An aspartate on a helix of the target, the chemotaxis phosphatase CheX from Georgenia, offers its charge to binder arginines and its backbone to a binder tyrosine. Around it lie more acidic residues and an oily patch of methionine and leucine.

Target sequence: MTATMADHVVTIAQDMFTAMIDGEPGLLTDRADDVVVLTEPVRAWVEIEGELPVRTVVATGRDTADRIARALLDMGPGEPVAVQDLRDALGEIANVIGGNLKGLMTGSNALSLPVVSLDDTQPAGDLVWERSLRWHEAPLVISVWEPDTTTDAKEDTQ

Starting 64-residue minibinder: MDEFFEDVYEYGLSVVRRRGLDVERFEEYFEEFVEENGDVADLTALERARLDFFRRSLRRLRRQ

Backbone model:
Amino acid sequence: MTATMADHVVTIAQDMFTAMIDGEPGLLTDRADDVVVLTEPVRAWVEIEGELPVRTVVATGRDTADRIARALLDMGPGEPVAVQDLRDALGEIANVIGGNLKGLMTGSNALSLPVVSLDDTQPAGDLVWERSLRWHEAPLVISVWEPDTTTDAKEDTQ
Amino acid sequence: MDEFFEDVYEYGLSVVRRRGLDVERFEEYFEEFVEENGDVADLTALERARLDFFRRSLRRLRRQ
């Protein structure tokens, strides 16, 4: 299940980038053996609620996140990306990927609204798998987690 | 409404509200999106259409 799910999620991300971001295939590549170091990490995630809850996380560096947001929102090259634009664009990416993963799961599942973090944080959980990708030679990581729902309510930051 | 369209609506509405944009106009754009894509069975084609909807709706709402 998890390996097949990973291949599907990577394919979903590649198709999305082809259709709406790049205009051509082959620019988001699967580099599973890459050592990943993210400069100024940005994370966007959704959670799929149901019998077997999962969290889907997309992570990349801030410069890469800005480039993605410019492309998704049809902004000019080098145009400053406001934090709200960044959040909306990366949130949409997480929502698309998570919604497609939800569609592969059996049963009735609910998708949370996306959360975007600029401070290199996410809620607690256990990593199930991750895949290192490259977009214009910059790292982009997609990962799936088993959330720790029993403790999250007490440990939320204000 | 299909689970797919609910996911699109709920996220889009959350963005529109957070930004203080025109909710009634967003709902008009969402109805158009549903009409144009309600018969599409291919989930990959629907995902491409939702990304286009997101991009165009934000552009239209921010300009007005």

All structures and binding effects here are model predictions, so experiments might show something different. Each variant applies swaps to the running best, initially this starting binder, which meets the target through helices 1 and 3.

The first variant swaps R to E at position 19, L to F at 51 and R to Y at 55. Binder R19 pairs with target D85 and D88, L51 rests against target M20, and R55 pairs with target D74. Predicted binding is greatly reduced, and no reliable pose emerges. A glutamate facing aspartates probably repels them, though any of the swaps could contribute.

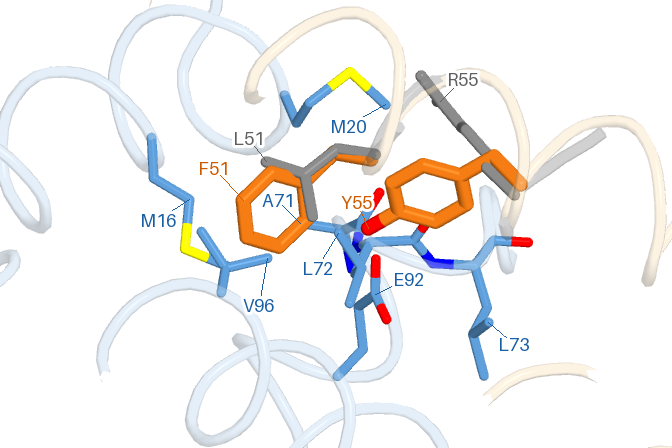
L to F at 51 and R to Y at 55 on the earlier pose near target M20 and L72, with old side chains gray, new ones orange and target residues blue. Each close-up shows one of several predicted models, with close polar atoms joined by dashes; only those that persist from model to model count as bonds in the text.

Next come R to S at position 18 and R to A at 19, where both arginines form salt bridges with target D88. Incorporating these swaps is expected to reduce affinity sharply. The model cannot place the binder with confidence, suggesting that short, neutral side chains cannot hold this acidic patch.

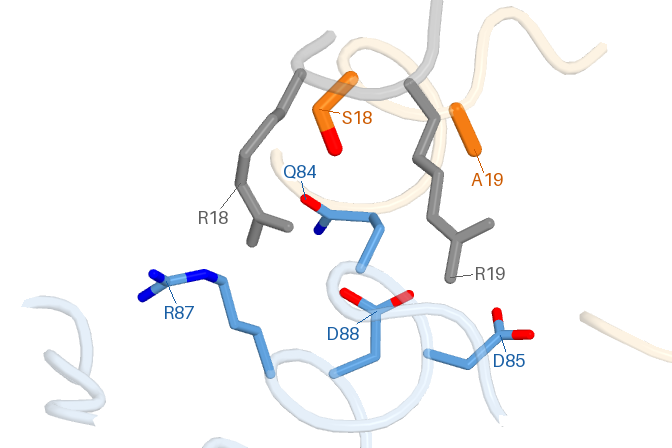
R to S at 18 and R to A at 19, beside target Q84, D85 and D88.

Now take E to D at position 3, T to F at 44 and E to Q at 47. The first two graze target K102 and D15, respectively, while binder E47 hydrogen-bonds to target N100. This variant is predicted to bind better and becomes the running best. Binder F44 lies against target D15 and A19, and Q47 keeps the hydrogen bond while reaching target M20. Burying more surface plausibly helps, though no swap earns the credit alone.

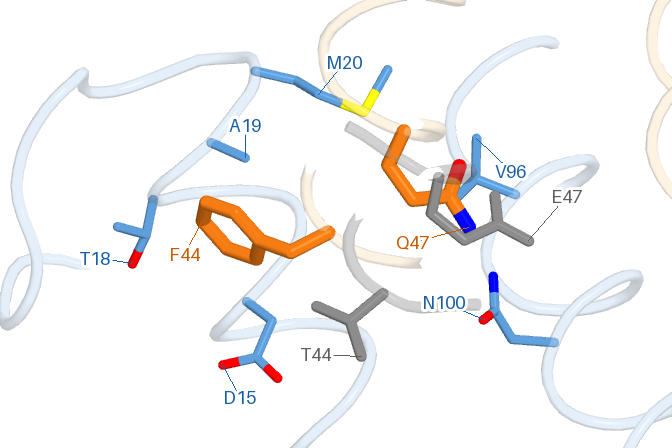
T to F at 44 and E to Q at 47, with target D15, A19, M20 and N100.

Consider E to R at position 6, off the interface, and R to L at 48, which brushes target A19. If these swaps are made, the binder is expected to bind about equally well, so neither is kept. The leucine settles against target A19, but binder Y11 loses its hydrogen bond to target E92, perhaps offsetting the gain.

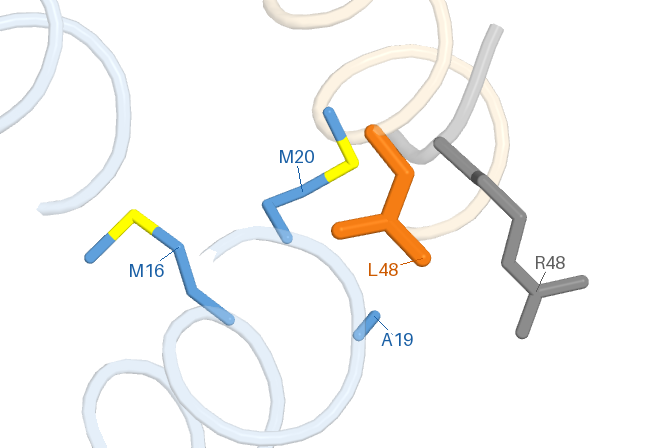
R to L at 48, near target M16, A19 and M20.

The same swaps return alongside E to R at position 28, which has no lasting target contact. Computationally, this binder performs comparably to the running best and is set aside. Binder L48 again meets target A19, and the added charge reversal appears to matter little.

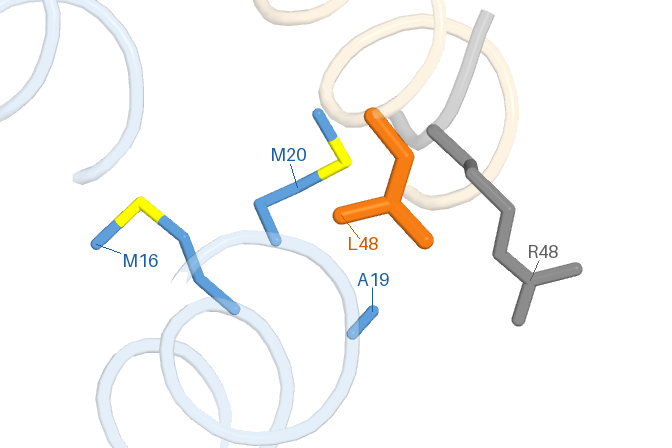
R to L at 48 in this variant, with target A19 and M20.

Another variant swaps R to Q at position 19, L to F at 51 and R to D at 55. Binder R19 bridges target D85 and D88, while L51 and R55 both touch target L72. Modeling suggests far looser binding and finds no dependable pose. Lost salt bridges and a new acid near target D74 are plausible causes.

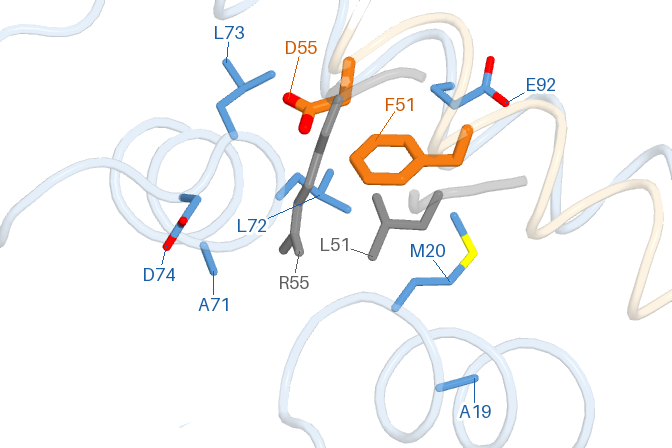
L to F at 51 and R to D at 55, with target M20, L72 and D74.

On helix 2, Y to E at position 29 and E to R at 31 replace residues with no steady target partner. Predicted binding improves, making this the running best. Neither new residue engages the target, although binder R50 now touches target M20 and F54 reaches target A89. The contacts offer no direct explanation.

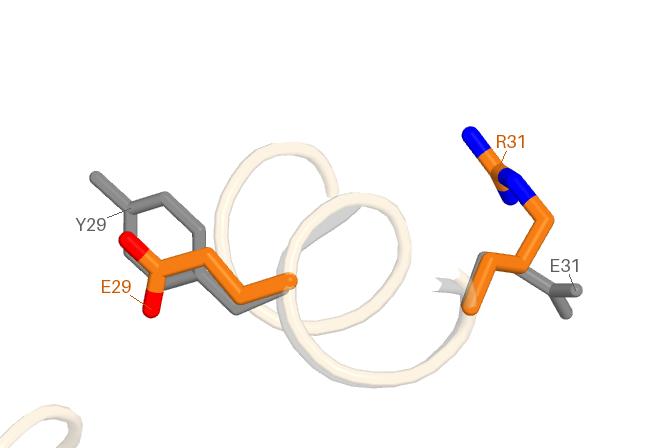
Y to E at 29 and E to R at 31, with no target residue near enough to draw.

Next are R to E at position 25 and V to E at 40, both off the interface, with R to L at 48, which leans on target A19. Incorporating them is predicted to boost affinity, and all are carried forward. Binder L48 and F44 now cover target M20, and L43 meets target N100. Since the leucine brings no gain in earlier variants, the new acids or the changed background may matter.

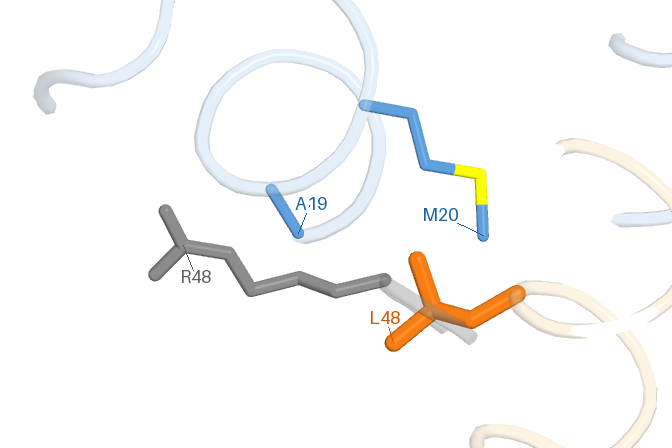
R to L at 48, beside target A19 and M20.

Helix 3 now takes L to F at position 51, R to M at 55 and R to V at 62. Binder L51 touches target M20 and L72, R55 hydrogen-bonds to their backbones, and R62 pairs with target E79. This variant is predicted to bind far worse. The phenylalanine reaches further, to target M16 and I93, but both arginines' polar bonds vanish. Extra oily contact apparently cannot compensate.

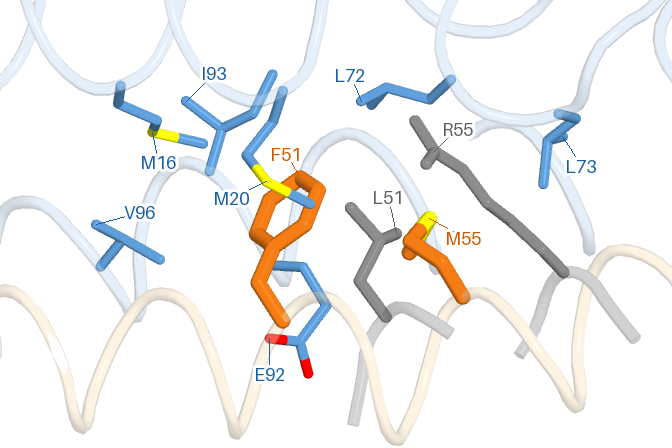
L to F at 51 and R to M at 55, among target M16, M20, L72 and E92.

In the binder's loop, A to G at position 41 and D to E at 42 alter residues that stay clear of the target. With these swaps, the binder is expected to bind much worse. Neither new residue makes steady contact, leaving the cause unclear; glycine may loosen the approach to helix 3.

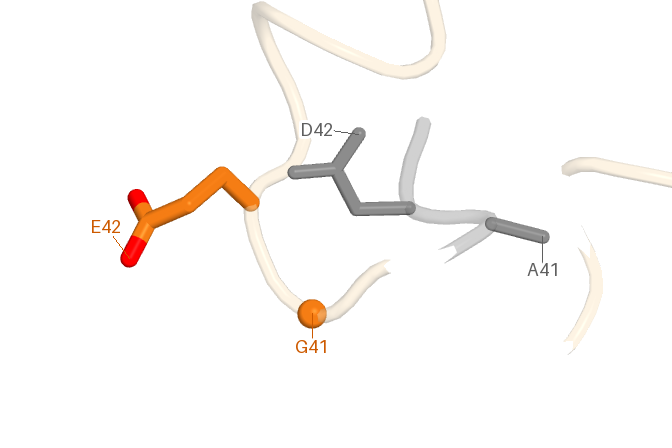
A to G at 41 and D to E at 42, with the old binder on the new pose and no target residue nearby.

Take E to R at position 6, F to L at 54 and R to S at 63. Of these, only F54 even grazes the target, at E92. Computationally, the variant compares very unfavorably with the running best and has no trustworthy pose. Such sparse contacts do not explain the drop.

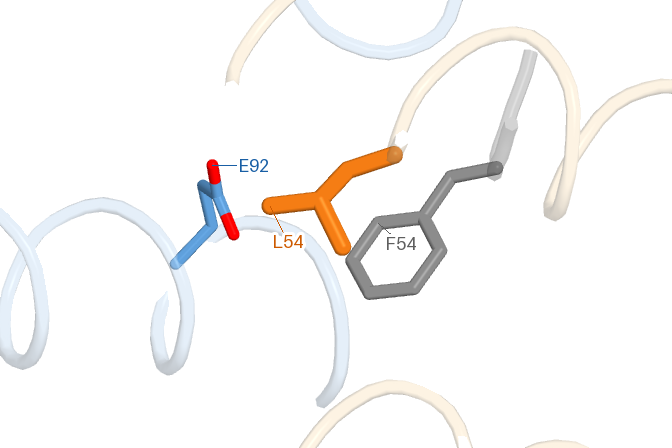
F to L at 54 on the earlier pose, beside target E92.

The next swaps are V to I at position 15, L to R at 48 and L to F at 51. The valine touches target D88, and both leucines touch target M20. The modeled complex suggests much looser binding. Binder I15 keeps its partner, but R48 and F44 leave target M20, and F51 leaves target L72. Every variant with F51 so far fares badly, hinting at excess bulk, though none isolates it.

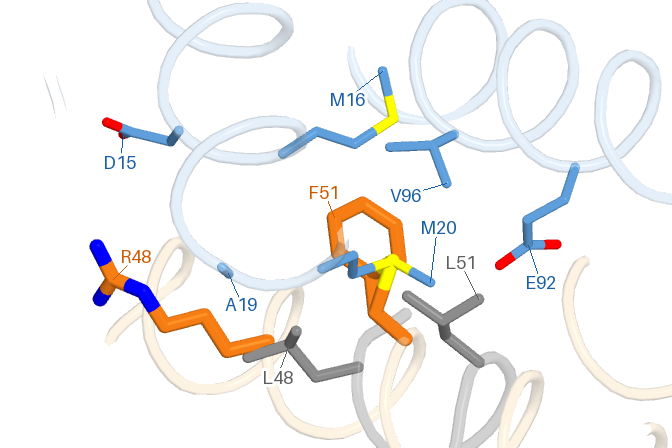
L to R at 48 and L to F at 51 near target A19 and M20, with the old binder on the new pose.

Now consider D to E at position 3, Q to Y at 47 and D to N at 52. Binder D3 pairs with target K102, Q47 touches target V96, and D52 has no steady partner. Predicted binding falls steeply. The salt bridge survives, the tyrosine spreads over target N95 and G99, and the asparagine meets target M20. Binder Y11 loses its hydrogen bond to target E92, so the new ring may disturb the fit.

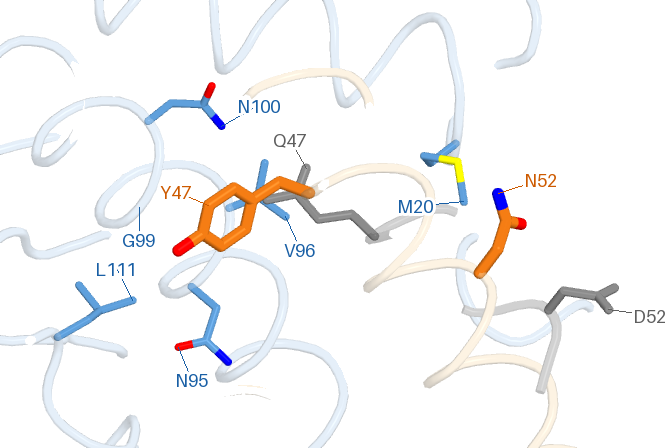
Q to Y at 47 and D to N at 52, with target M20, N95, V96 and G99.

Another variant swaps D to V at position 7, E to D at 10 and L to G at 51. Binder D7 pairs with target K102, E10 skims target L113, and L51 sits against target M20 and L72. Incorporating these swaps is expected to reduce affinity. Valine keeps contact with target L111 but loses the salt bridge, and glycine scarcely reaches target M20; either loss could be responsible.

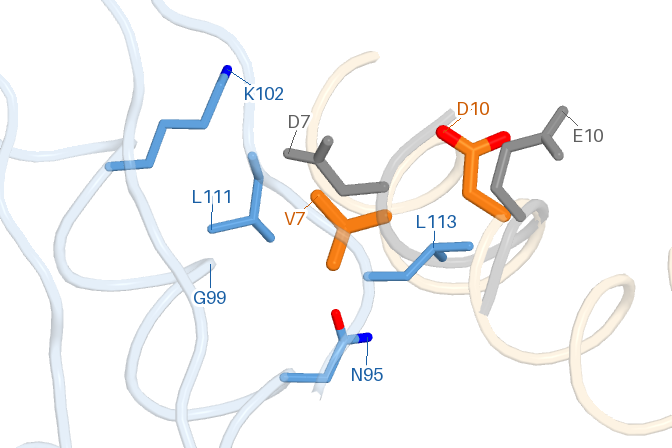
D to V at 7 and E to D at 10, near target K102, L111 and L113.

Next come R to Y at position 18, R to L at 19 and R to V at 55. The first two arginines hold target D88, and the third bonds to the backbone of target M20 and L72. This variant is predicted to bind far worse. The pose shifts, with binder Y18 and L19 off the target and V55 against target D88 and E92. The arginines probably help align the helices.

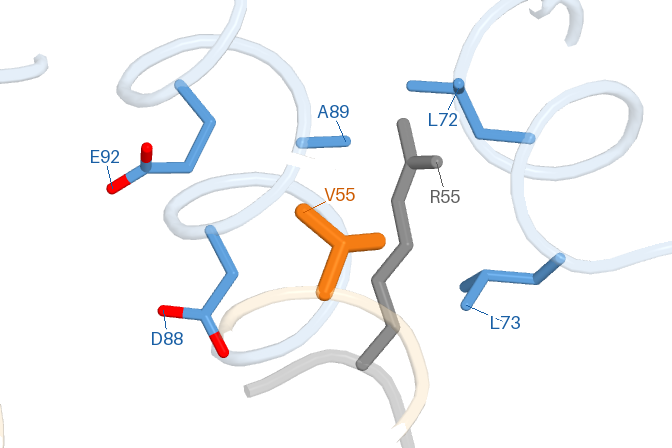
R to V at 55 near target L73, D88 and E92, with the old binder on the new pose.

Take V to L at position 8, R to Y at 50 and L to R at 51. Binder V8 lacks steady contact, R50 bonds with target E92 and N95, and L51 touches target M20 and L72. If these swaps are made, much weaker binding is expected. Binder L8 only skims the target, Y50 trades the salt bridge for a hydrogen bond, and R51 brings charge against target M20, probably a poor match for an oily patch.

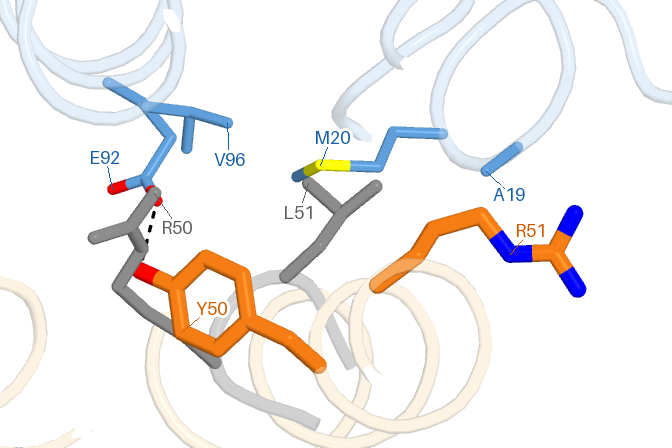
R to Y at 50 and L to R at 51 near target M20 and E92, with the old binder on the new pose.

E to R at position 36, off the interface, now accompanies F to L at 54, which brushes target E92. Computed binding is comparable to the running best, which stays. The leucine makes the same light contact. The earlier drop with this swap therefore more likely reflects R to S at 63, or that particular combination.

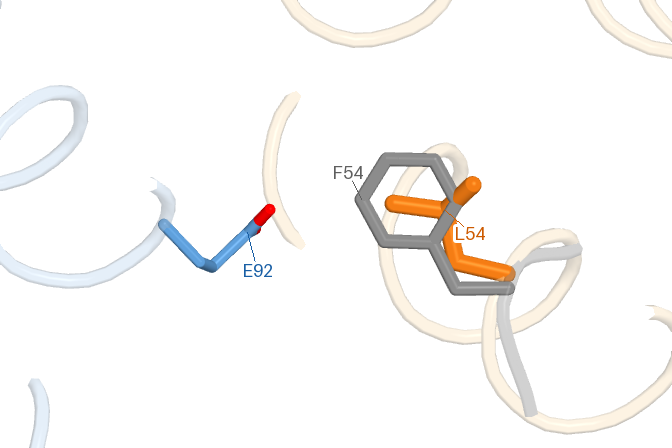
F to L at 54, next to target E92.

Consider V to K at position 15, Q to K at 47 and L to F at 58, where the old residues touch target D88, V96 and L73, respectively. Modeling suggests far looser binding, with no convincing pose. Burying lysines may be costly even on an acidic target, and the larger ring may crowd its neighbors.

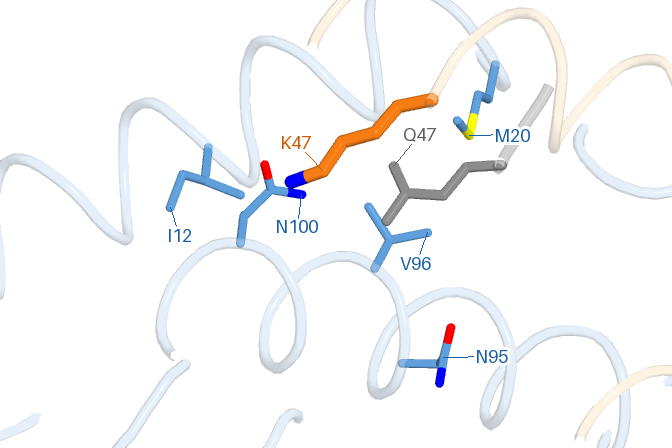
Q to K at 47 on the earlier pose, near target M20, V96 and N100.

N to F at position 37 and G to S at 38 change the end of helix 2, away from the target. Predicted binding is essentially unchanged, and neither swap is kept. Both stay off the interface, while gains around binder F44 may balance losses around Y11 and V15.

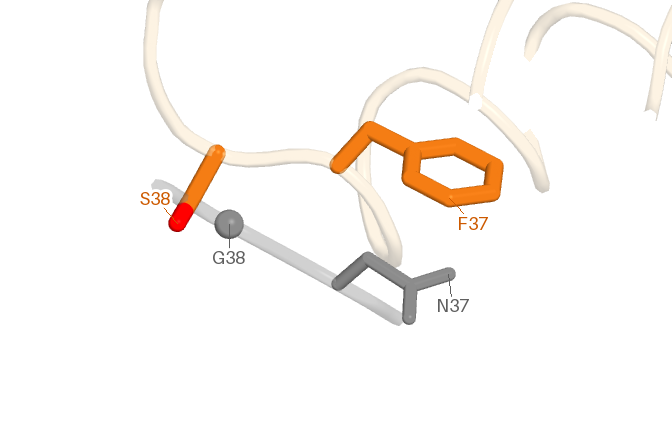
N to F at 37 and G to S at 38, with the old binder on the new pose and no target residue nearby.

The overall best carries E to D at position 3, R to E at 25, Y to E at 29, E to R at 31, V to E at 40, T to F at 44, E to Q at 47 and R to L at 48. It is predicted to bind far better than the start, with a confidently modeled interface.

Final sequence: MDDFFEDVYEYGLSVVRRRGLDVEEFEEEFREFVEENGDEADLFALQLARLDFFRRSLRRLRRQ

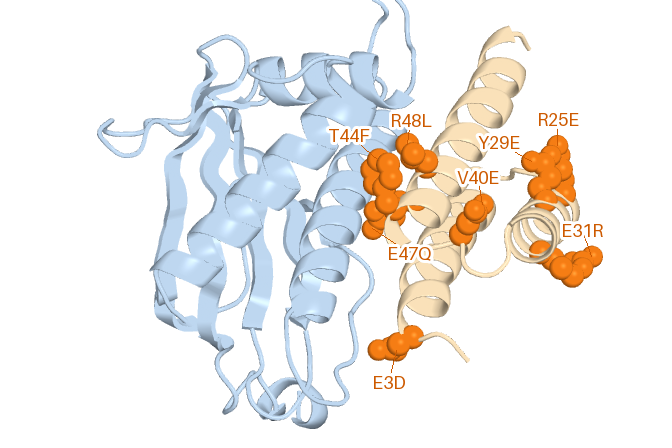
The final complex, with the target pale blue, the binder pale orange and the changed side chains as orange spheres.

The predictions favor a binder that surrounds an oily center with matching charges. Arginines at 18 and 19 hold the patch around target D88, those at 50, 59 and 62 pair with target E92, D74 and E79, and the one at 55 bonds to target backbone. Acids at 3 and 7 meet target K102, while binder Y11 hydrogen-bonds to the backbone of target D88 and E92. In the center, binder F44, L48 and L51 cover target M20, with neutral Q47 against target V96.

Although these swaps are only seen in combinations, the predictions argue against removing the arginines at 18, 19 or 55, replacing the leucine at 51 with a ring, a charge or glycine, and putting tyrosine or lysine at 47. They also favor leaving the loop at 41 and 42 intact, even though it makes no steady contact with the target.